Designing a Minibinder for the Phosphopantetheine-Binding Protein of Xanthomonas sacchari

The target was a phosphopantetheine-binding protein from Xanthomonas sacchari, and the binder was a minibinder of three helices.

Target sequence: PANAVEQALLEIWTALLKREDLAVSDNFFQKGGHSLLATRLASQIRRRFEVDFTLKSLFELPSIEEQACMIAITKEPGKQLATEQENTMEEFDV

Starting design: MSKEEIEEILEESMELLREFIEEVEDELSERDLEEVEAAEDRAKRPSSAVRDADDGEVEELLEEVEEAFDAIIKILMEALKRR

None of these binders was made or tested in a laboratory; the structures and the effects on binding are all computed predictions.

1. Round 1 introduced I9M and L16I in the binder's helix 1 and D41R in its helix 2. The predicted effect was positive, and all three mutations were carried forward. Ile9 had rested against the target's Arg40, and Met9 did the same. Leu16 had covered Ala42, Ser43 and Arg46, whereas Ile16 lay against Thr39, Ser43 and Leu55. Position 41 had no steady target contact before or after. The new hydrophobic contact with Leu55 may have helped, but the three mutations were not tested separately.

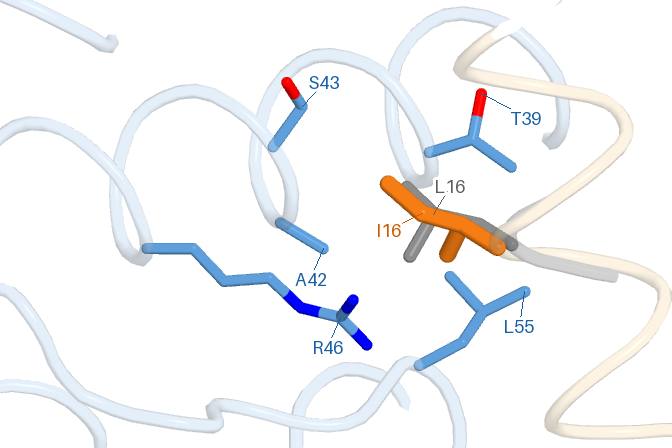
Close-up of L16I with target residues Thr39, Ala42, Ser43, Arg46 and Leu55; the old side chain is gray, the new one orange and the target's residues blue. Throughout, dashed lines are the polar contacts of just the one model drawn; only those that persist from model to model count as bonds in the text.

2. Round 2 combined E12L and I16L in helix 1 with L80Q in helix 3. Together they were expected to hurt binding badly, so the parent sequence stayed as it was. Glu12 had formed a salt bridge with the target's Arg47 and a hydrogen bond to Ser43; Leu12 kept only a nonpolar contact with Ser43. Leu16 returned to Ala42 and Arg46, giving up Leu55. Leu80 had lain over Lys56, while Gln80 made only marginal contact with Lys56 and Glu60. A likely contributor is the lost charge pairing, since leucine cannot replace an acid beside an arginine.

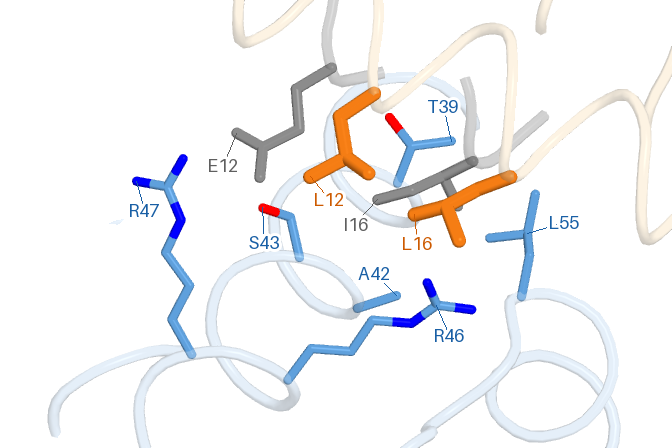
Close-up of I16L and E12L with target residues Thr39, Ala42, Ser43, Arg46, Arg47 and Leu55.

3. In round 3 the mutations were I16W and L17M in helix 1 and F69T in helix 3. The predicted effect was strongly negative, and the parent sequence was kept. In that parent, Ile16 touched Thr39, Ser43 and Leu55, Leu17 grazed Leu55, and Phe69 covered Ser35, Leu36 and Thr39. The variant's pose was too uncertain to show what replaced these contacts. Threonine is smaller and more polar than phenylalanine, so it may have left Leu36 poorly covered, though the round cannot separate this from the effect of Trp16.

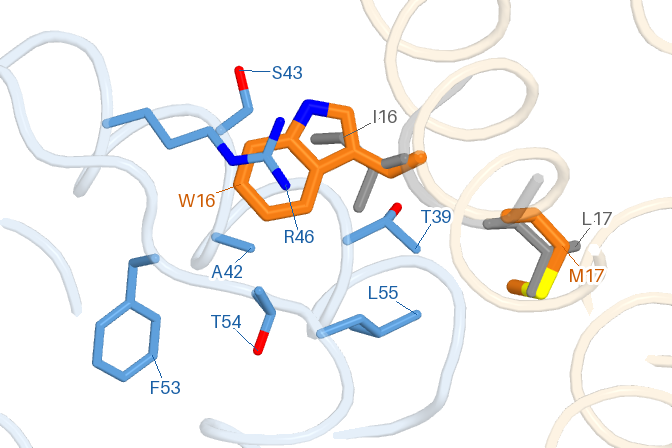
Close-up of I16W and L17M, laid onto the earlier design's pose, with target residues Thr39, Ala42, Ser43, Arg46, Phe53, Thr54 and Leu55.

4. Round 4 tried E23S at the end of the helix 1 contact surface, with L62Y and I73V in helix 3. Predicted binding was essentially unchanged, and the mutations were not adopted. Glu23 had made a faint contact with the target's Lys56, which Ser23 lost. Leu62 had only brushed Leu36; Tyr62 lay firmly against it and hydrogen-bonded to Arg40. Val73 kept Ile73's contacts with Ser35 and Phe59, but Ile16 lost Leu55. The gains and losses may simply have offset each other.

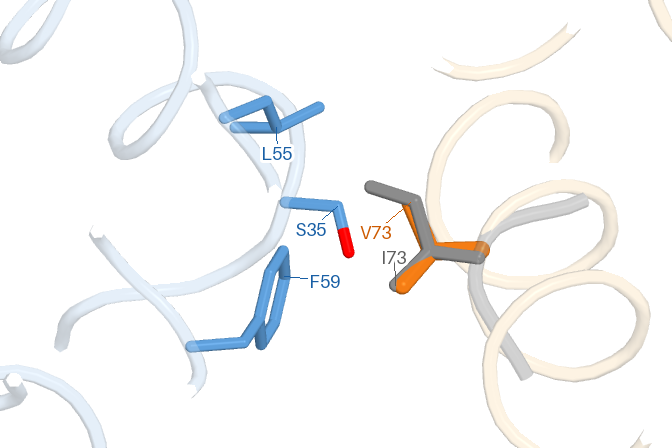
Close-up of I73V with target residues Ser35, Leu55 and Phe59.

5. L10F and I16R in helix 1 were joined by L80F in helix 3 in round 5. This set was expected to hurt severely, and the parent sequence was retained. Leu10 had rested on the target's Leu36, but Phe10 found no steady partner. Arg16 touched Thr39 and Arg46, and Glu12 lost its contacts with Ser43. Phe80, by contrast, kept Lys56 and added Glu60, while Phe20 gained Phe59. One plausible cost is repulsion between Arg16 and the target's Arg46, which are both positively charged.

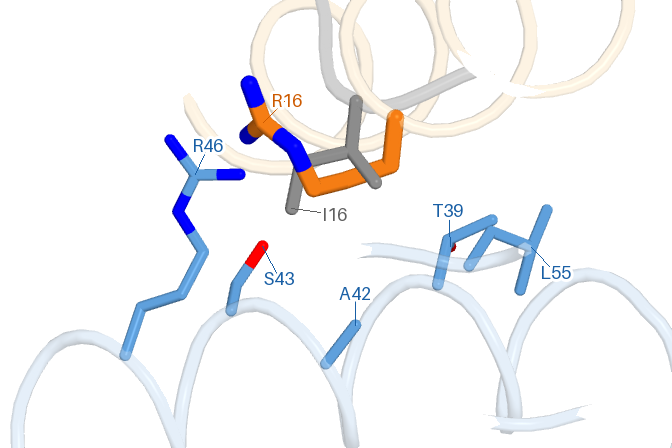
Close-up of I16R with target residues Thr39, Ala42, Ser43, Arg46 and Leu55.

6. Round 6 placed M9W in helix 1 and E66S and L80E in helix 3. The predicted effect was negative, so none was carried forward. Trp9 reached Leu36 and Leu37 as well as Arg40, the only partner of Met9. Glu66 had hydrogen-bonded to the target's His34 and lain against His34 and Leu36; Ser66 kept the hydrogen bond and Leu36. Glu80 still covered Lys56 and added a salt bridge to it. Glu12 lost its nonpolar contact with Ser43. With so much kept or gained, the contacts do not explain the result.

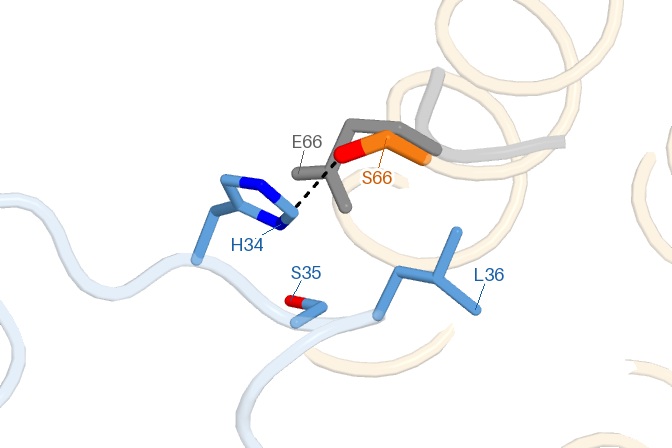
Close-up of E66S with target residues His34, Ser35 and Leu36.

7. The mutations of round 7 were E12D in helix 1 and E66A and I73A in helix 3. The predicted effect was positive, and all three joined the parent sequence. Asp12 made only slight contact with Ser43 and Arg47, where Glu12 had bonded to both. Ala66 gave up the hydrogen bond to His34 but still lay against His34 and Leu36. Ala73 lost Ser35 and kept Phe59. Elsewhere, Ile16 exchanged Leu55 for Arg46, and Phe20 gained Phe59. The smaller side chains may have suited this surface, but the contacts do not show which mutation helped.

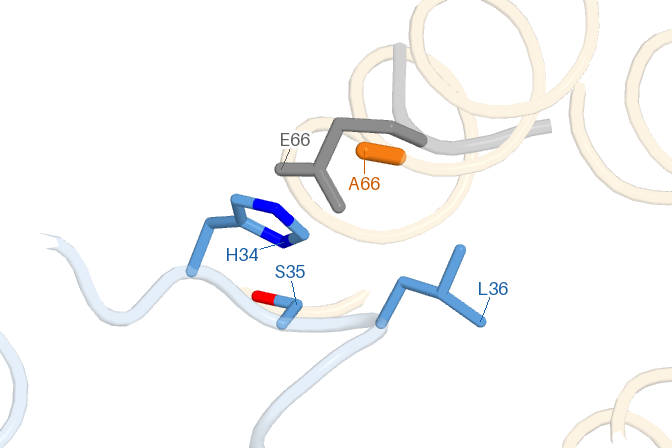
Close-up of E66A with target residues His34, Ser35 and Leu36.

8. Round 8 tested S13H and I16S in helix 1 together with M77W in helix 3. Binding was predicted to suffer greatly, and the parent sequence stood. There, Ser13 hydrogen-bonded to the target's Thr39, Ile16 covered Thr39, Ala42, Ser43 and Arg46, and Met77 lay on Phe59. No trustworthy pose emerged for the variant, so the new contacts are unknown. Serine is small and polar, and may have been a poor substitute for the broad hydrophobic contact of Ile16.

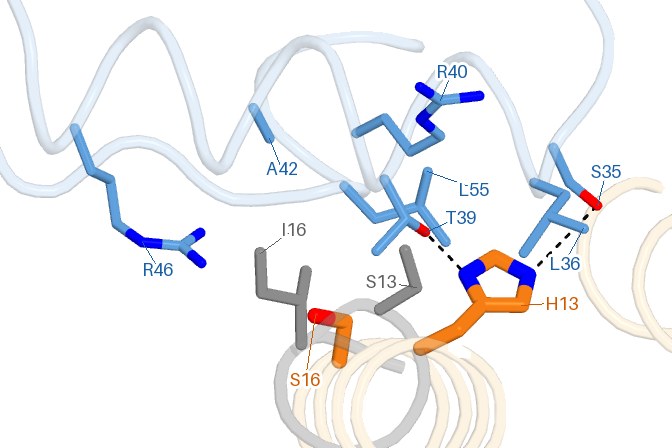
Close-up of S13H and I16S with target residues Ser35, Leu36, Thr39, Arg40, Ala42, Arg46 and Leu55.

9. Round 9 brought L17M in helix 1, S48A in helix 2 and E64R in helix 3. The predicted effect was positive, and the three mutations were carried forward. Leu17 had only grazed Thr39 and Leu55, whereas Met17 settled against Leu55. Ile16 regained its own contact with Leu55. Positions 48 and 64 had no steady target contact before or after. Methionine's longer side chain may have helped it reach Leu55, although contributions from the other two mutations cannot be excluded.

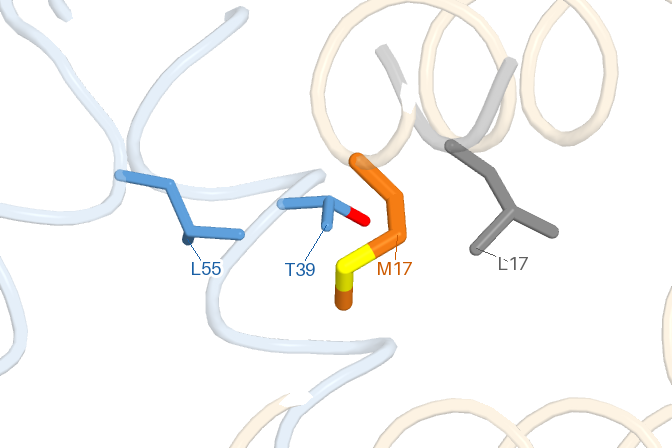
Close-up of L17M with target residues Thr39 and Leu55.

10. Round 10 combined L10A in helix 1 with F69T and L80N in helix 3. A strongly negative effect was predicted, and the parent sequence did not change. Leu10 had rested on Leu36, Phe69 on Ser35, Leu36 and Thr39, and Leu80 on Lys56. The variant's pose was unreliable, so the fate of each contact is unclear. All three mutations replaced a hydrophobic side chain with a smaller or more polar one, which probably weakened the nonpolar contact surface.

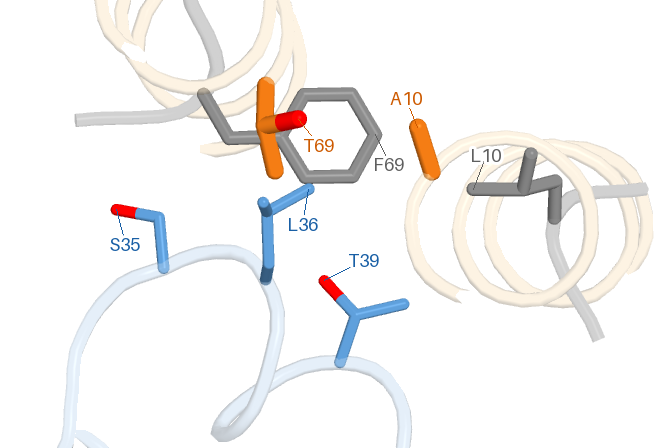
Close-up of F69T and L10A with target residues Ser35, Leu36 and Thr39.

11. E7R in helix 1 and A73S and M77L in helix 3 made up round 11. No real change in binding was predicted, and the parent sequence was kept. Position 7 touched nothing on the target in either form. Ser73 kept Ala73's contact with Phe59 and added a hydrogen bond to Ser35, while Ile16 lost Leu55. Leu77 stayed on Phe59 as Met77 had, perhaps because the two side chains are both hydrophobic and similar in size.

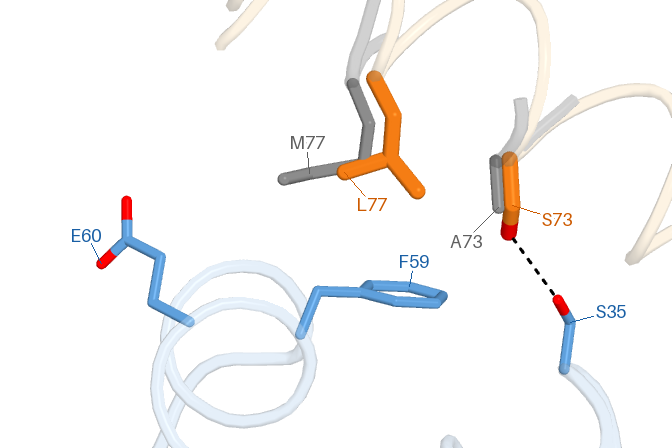
Close-up of A73S and M77L with target residues Ser35, Phe59 and Glu60.

12. Round 12 changed the end of the binder, with M77Y and R82A in helix 3 and R83K in the loop after it. The mutations were expected to hurt, and the parent sequence remained. Tyr77 left Phe59 for the target's Met89 and Phe92, and its side chain hydrogen-bonded to the backbone of Met89. Position 82 had no steady contact in either form. Arg83 had sat near the like-charged Lys56, while Lys83 had no steady contact. Losing Phe59 may have cost more than the new contacts returned.

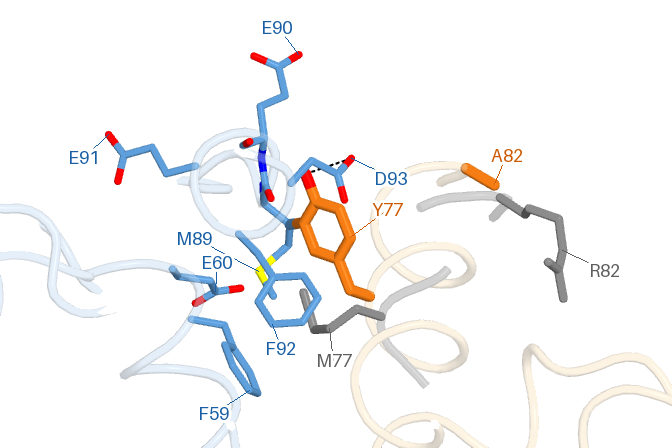
Close-up of M77Y and R82A with target residues Phe59, Glu60, Met89, Glu90, Glu91, Phe92 and Asp93.

13. In round 13, M9L in helix 1 accompanied V65L in helix 3 and R83Y in the final loop. The predicted effect was negative, and the parent sequence was retained. Leu9 still touched Arg40, and Leu65 still touched Leu36. Tyr83 removed the like charge near Lys56 but made no steady contact of its own. Asp12 gained a hydrogen bond to Ser43, yet Leu10 lost Leu36 and Ile16 lost Ala42. Those lost hydrophobic contacts may account for part of the decline.

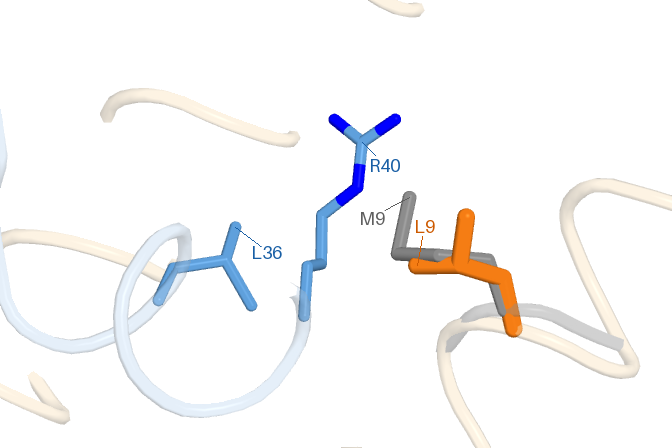
Close-up of M9L with target residues Leu36 and Arg40.

14. Round 14 made three mutations in helix 3: D70Q, A73L and L80I. They were expected to hurt binding badly, and the parent sequence stayed in place. The side chain of Asp70 had hydrogen-bonded to both the side chain and the backbone of the target's Ser35; Gln70 bonded to Ser35 only through its own backbone. Leu73 touched Ser35, Leu55 and Phe59, more than Ala73 had, but Ile80 lost Lys56 and Ala66 no longer lay against His34 and Leu36. The loss of the acid's bonds to Ser35 is a likely contributor.

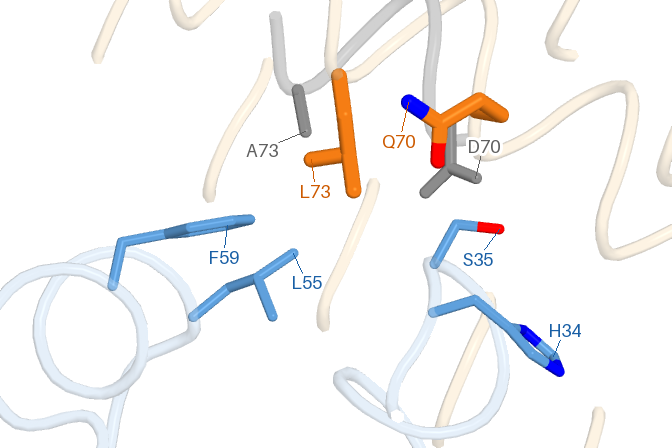
Close-up of A73L and D70Q with target residues His34, Ser35, Leu55 and Phe59.

15. Round 15 paired S13E in helix 1 with F69S and L80N in helix 3. The predicted effect was strongly negative, and nothing was carried forward. The parent sequence had relied on Ser13 for a hydrogen bond to Thr39, on Phe69 for cover over Ser35, Leu36 and Thr39, and on Leu80 for contact with Lys56. The variant could not be placed with confidence. Serine at position 69 lacks the size and hydrophobic character of phenylalanine, which may explain part of the loss.

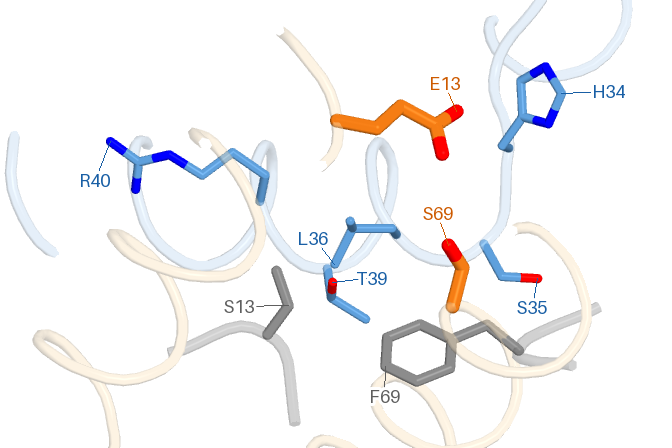
Close-up of F69S and S13E with target residues His34, Ser35, Leu36, Thr39 and Arg40.

16. Round 16 introduced E19Q in helix 1 and F69A and D70T in helix 3. Binding was predicted to be far weaker, and the parent sequence was left unchanged. Glu19 had formed a salt bridge with the target's Arg46, despite sitting near the like-charged Asp52. Phe69 had covered Ser35, Leu36 and Thr39, and Asp70 had hydrogen-bonded to Ser35. The variant had no dependable pose. Glutamine is uncharged and cannot form Glu19's salt bridge, but its share of the loss cannot be separated from the others.

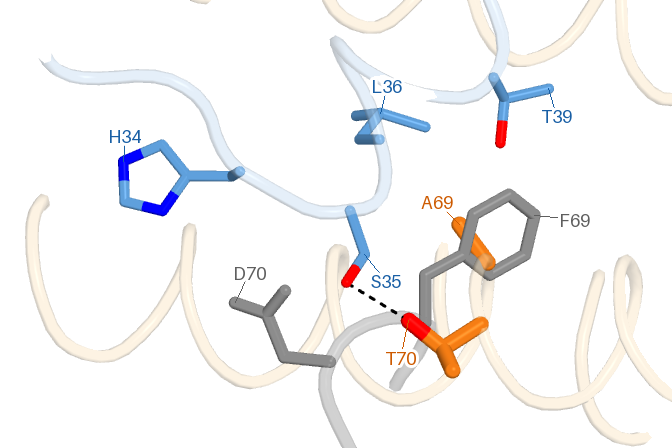
Close-up of F69A and D70T with target residues His34, Ser35, Leu36 and Thr39.

The best design overall was the parent sequence left by round 9, which carried I9M, E12D, L16I, L17M, D41R, S48A, E64R, E66A and I73A. Its predicted improvement over the starting design was large. In its final modelled pose, Asp12 formed a salt bridge with Arg47.

Final design: MSKEEIEEMLEDSMEIMREFIEEVEDELSERDLEEVEAAERRAKRPSAAVRDADDGEVEELLERVAEAFDAIAKILMEALKRR

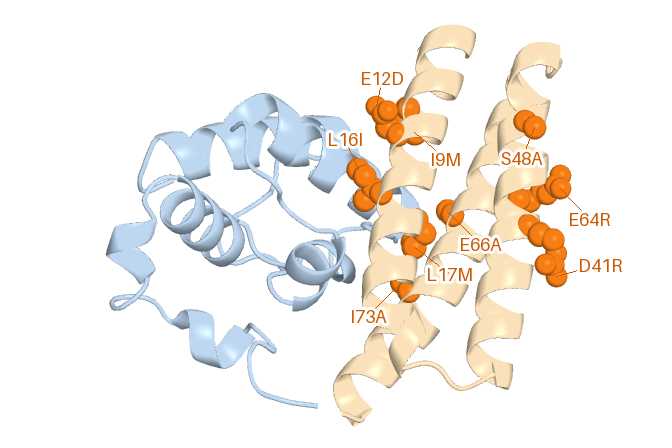
The whole final complex, with the target in pale blue, the binder in pale orange and the side chains that differ from the start shown as orange spheres.

The predictions favor a binder that covers the target's Leu36, Thr39 and Leu55 with hydrophobic side chains and meets its polar residues with well-placed partners. Position 69 wants phenylalanine: threonine, serine and alanine all appeared in sets predicted to be far worse. Position 10 seems to want leucine, and position 16 isoleucine; tryptophan, arginine and serine at 16 all came in strongly negative sets. Methionine at 17 appears suitable beside Leu55.

Acids fit at positions 12 and 19, facing Arg47 and Arg46, and at 70, facing Ser35. Serine at 13 is the safest choice opposite Thr39. Near Phe59, position 73 tolerates small side chains, and 77 accepts methionine or leucine, while the aromatic replacements there came in unfavorable sets. Leucine at 80 was never bettered over Lys56.

What to avoid is a positive charge facing Arg46, and small or polar replacements at the hydrophobic positions. Extra contacts alone are no guarantee, as Trp9 and Leu73 showed. Because every round combined mutations, these preferences are best treated as strong hints where several rounds agree, and as tentative ones elsewhere.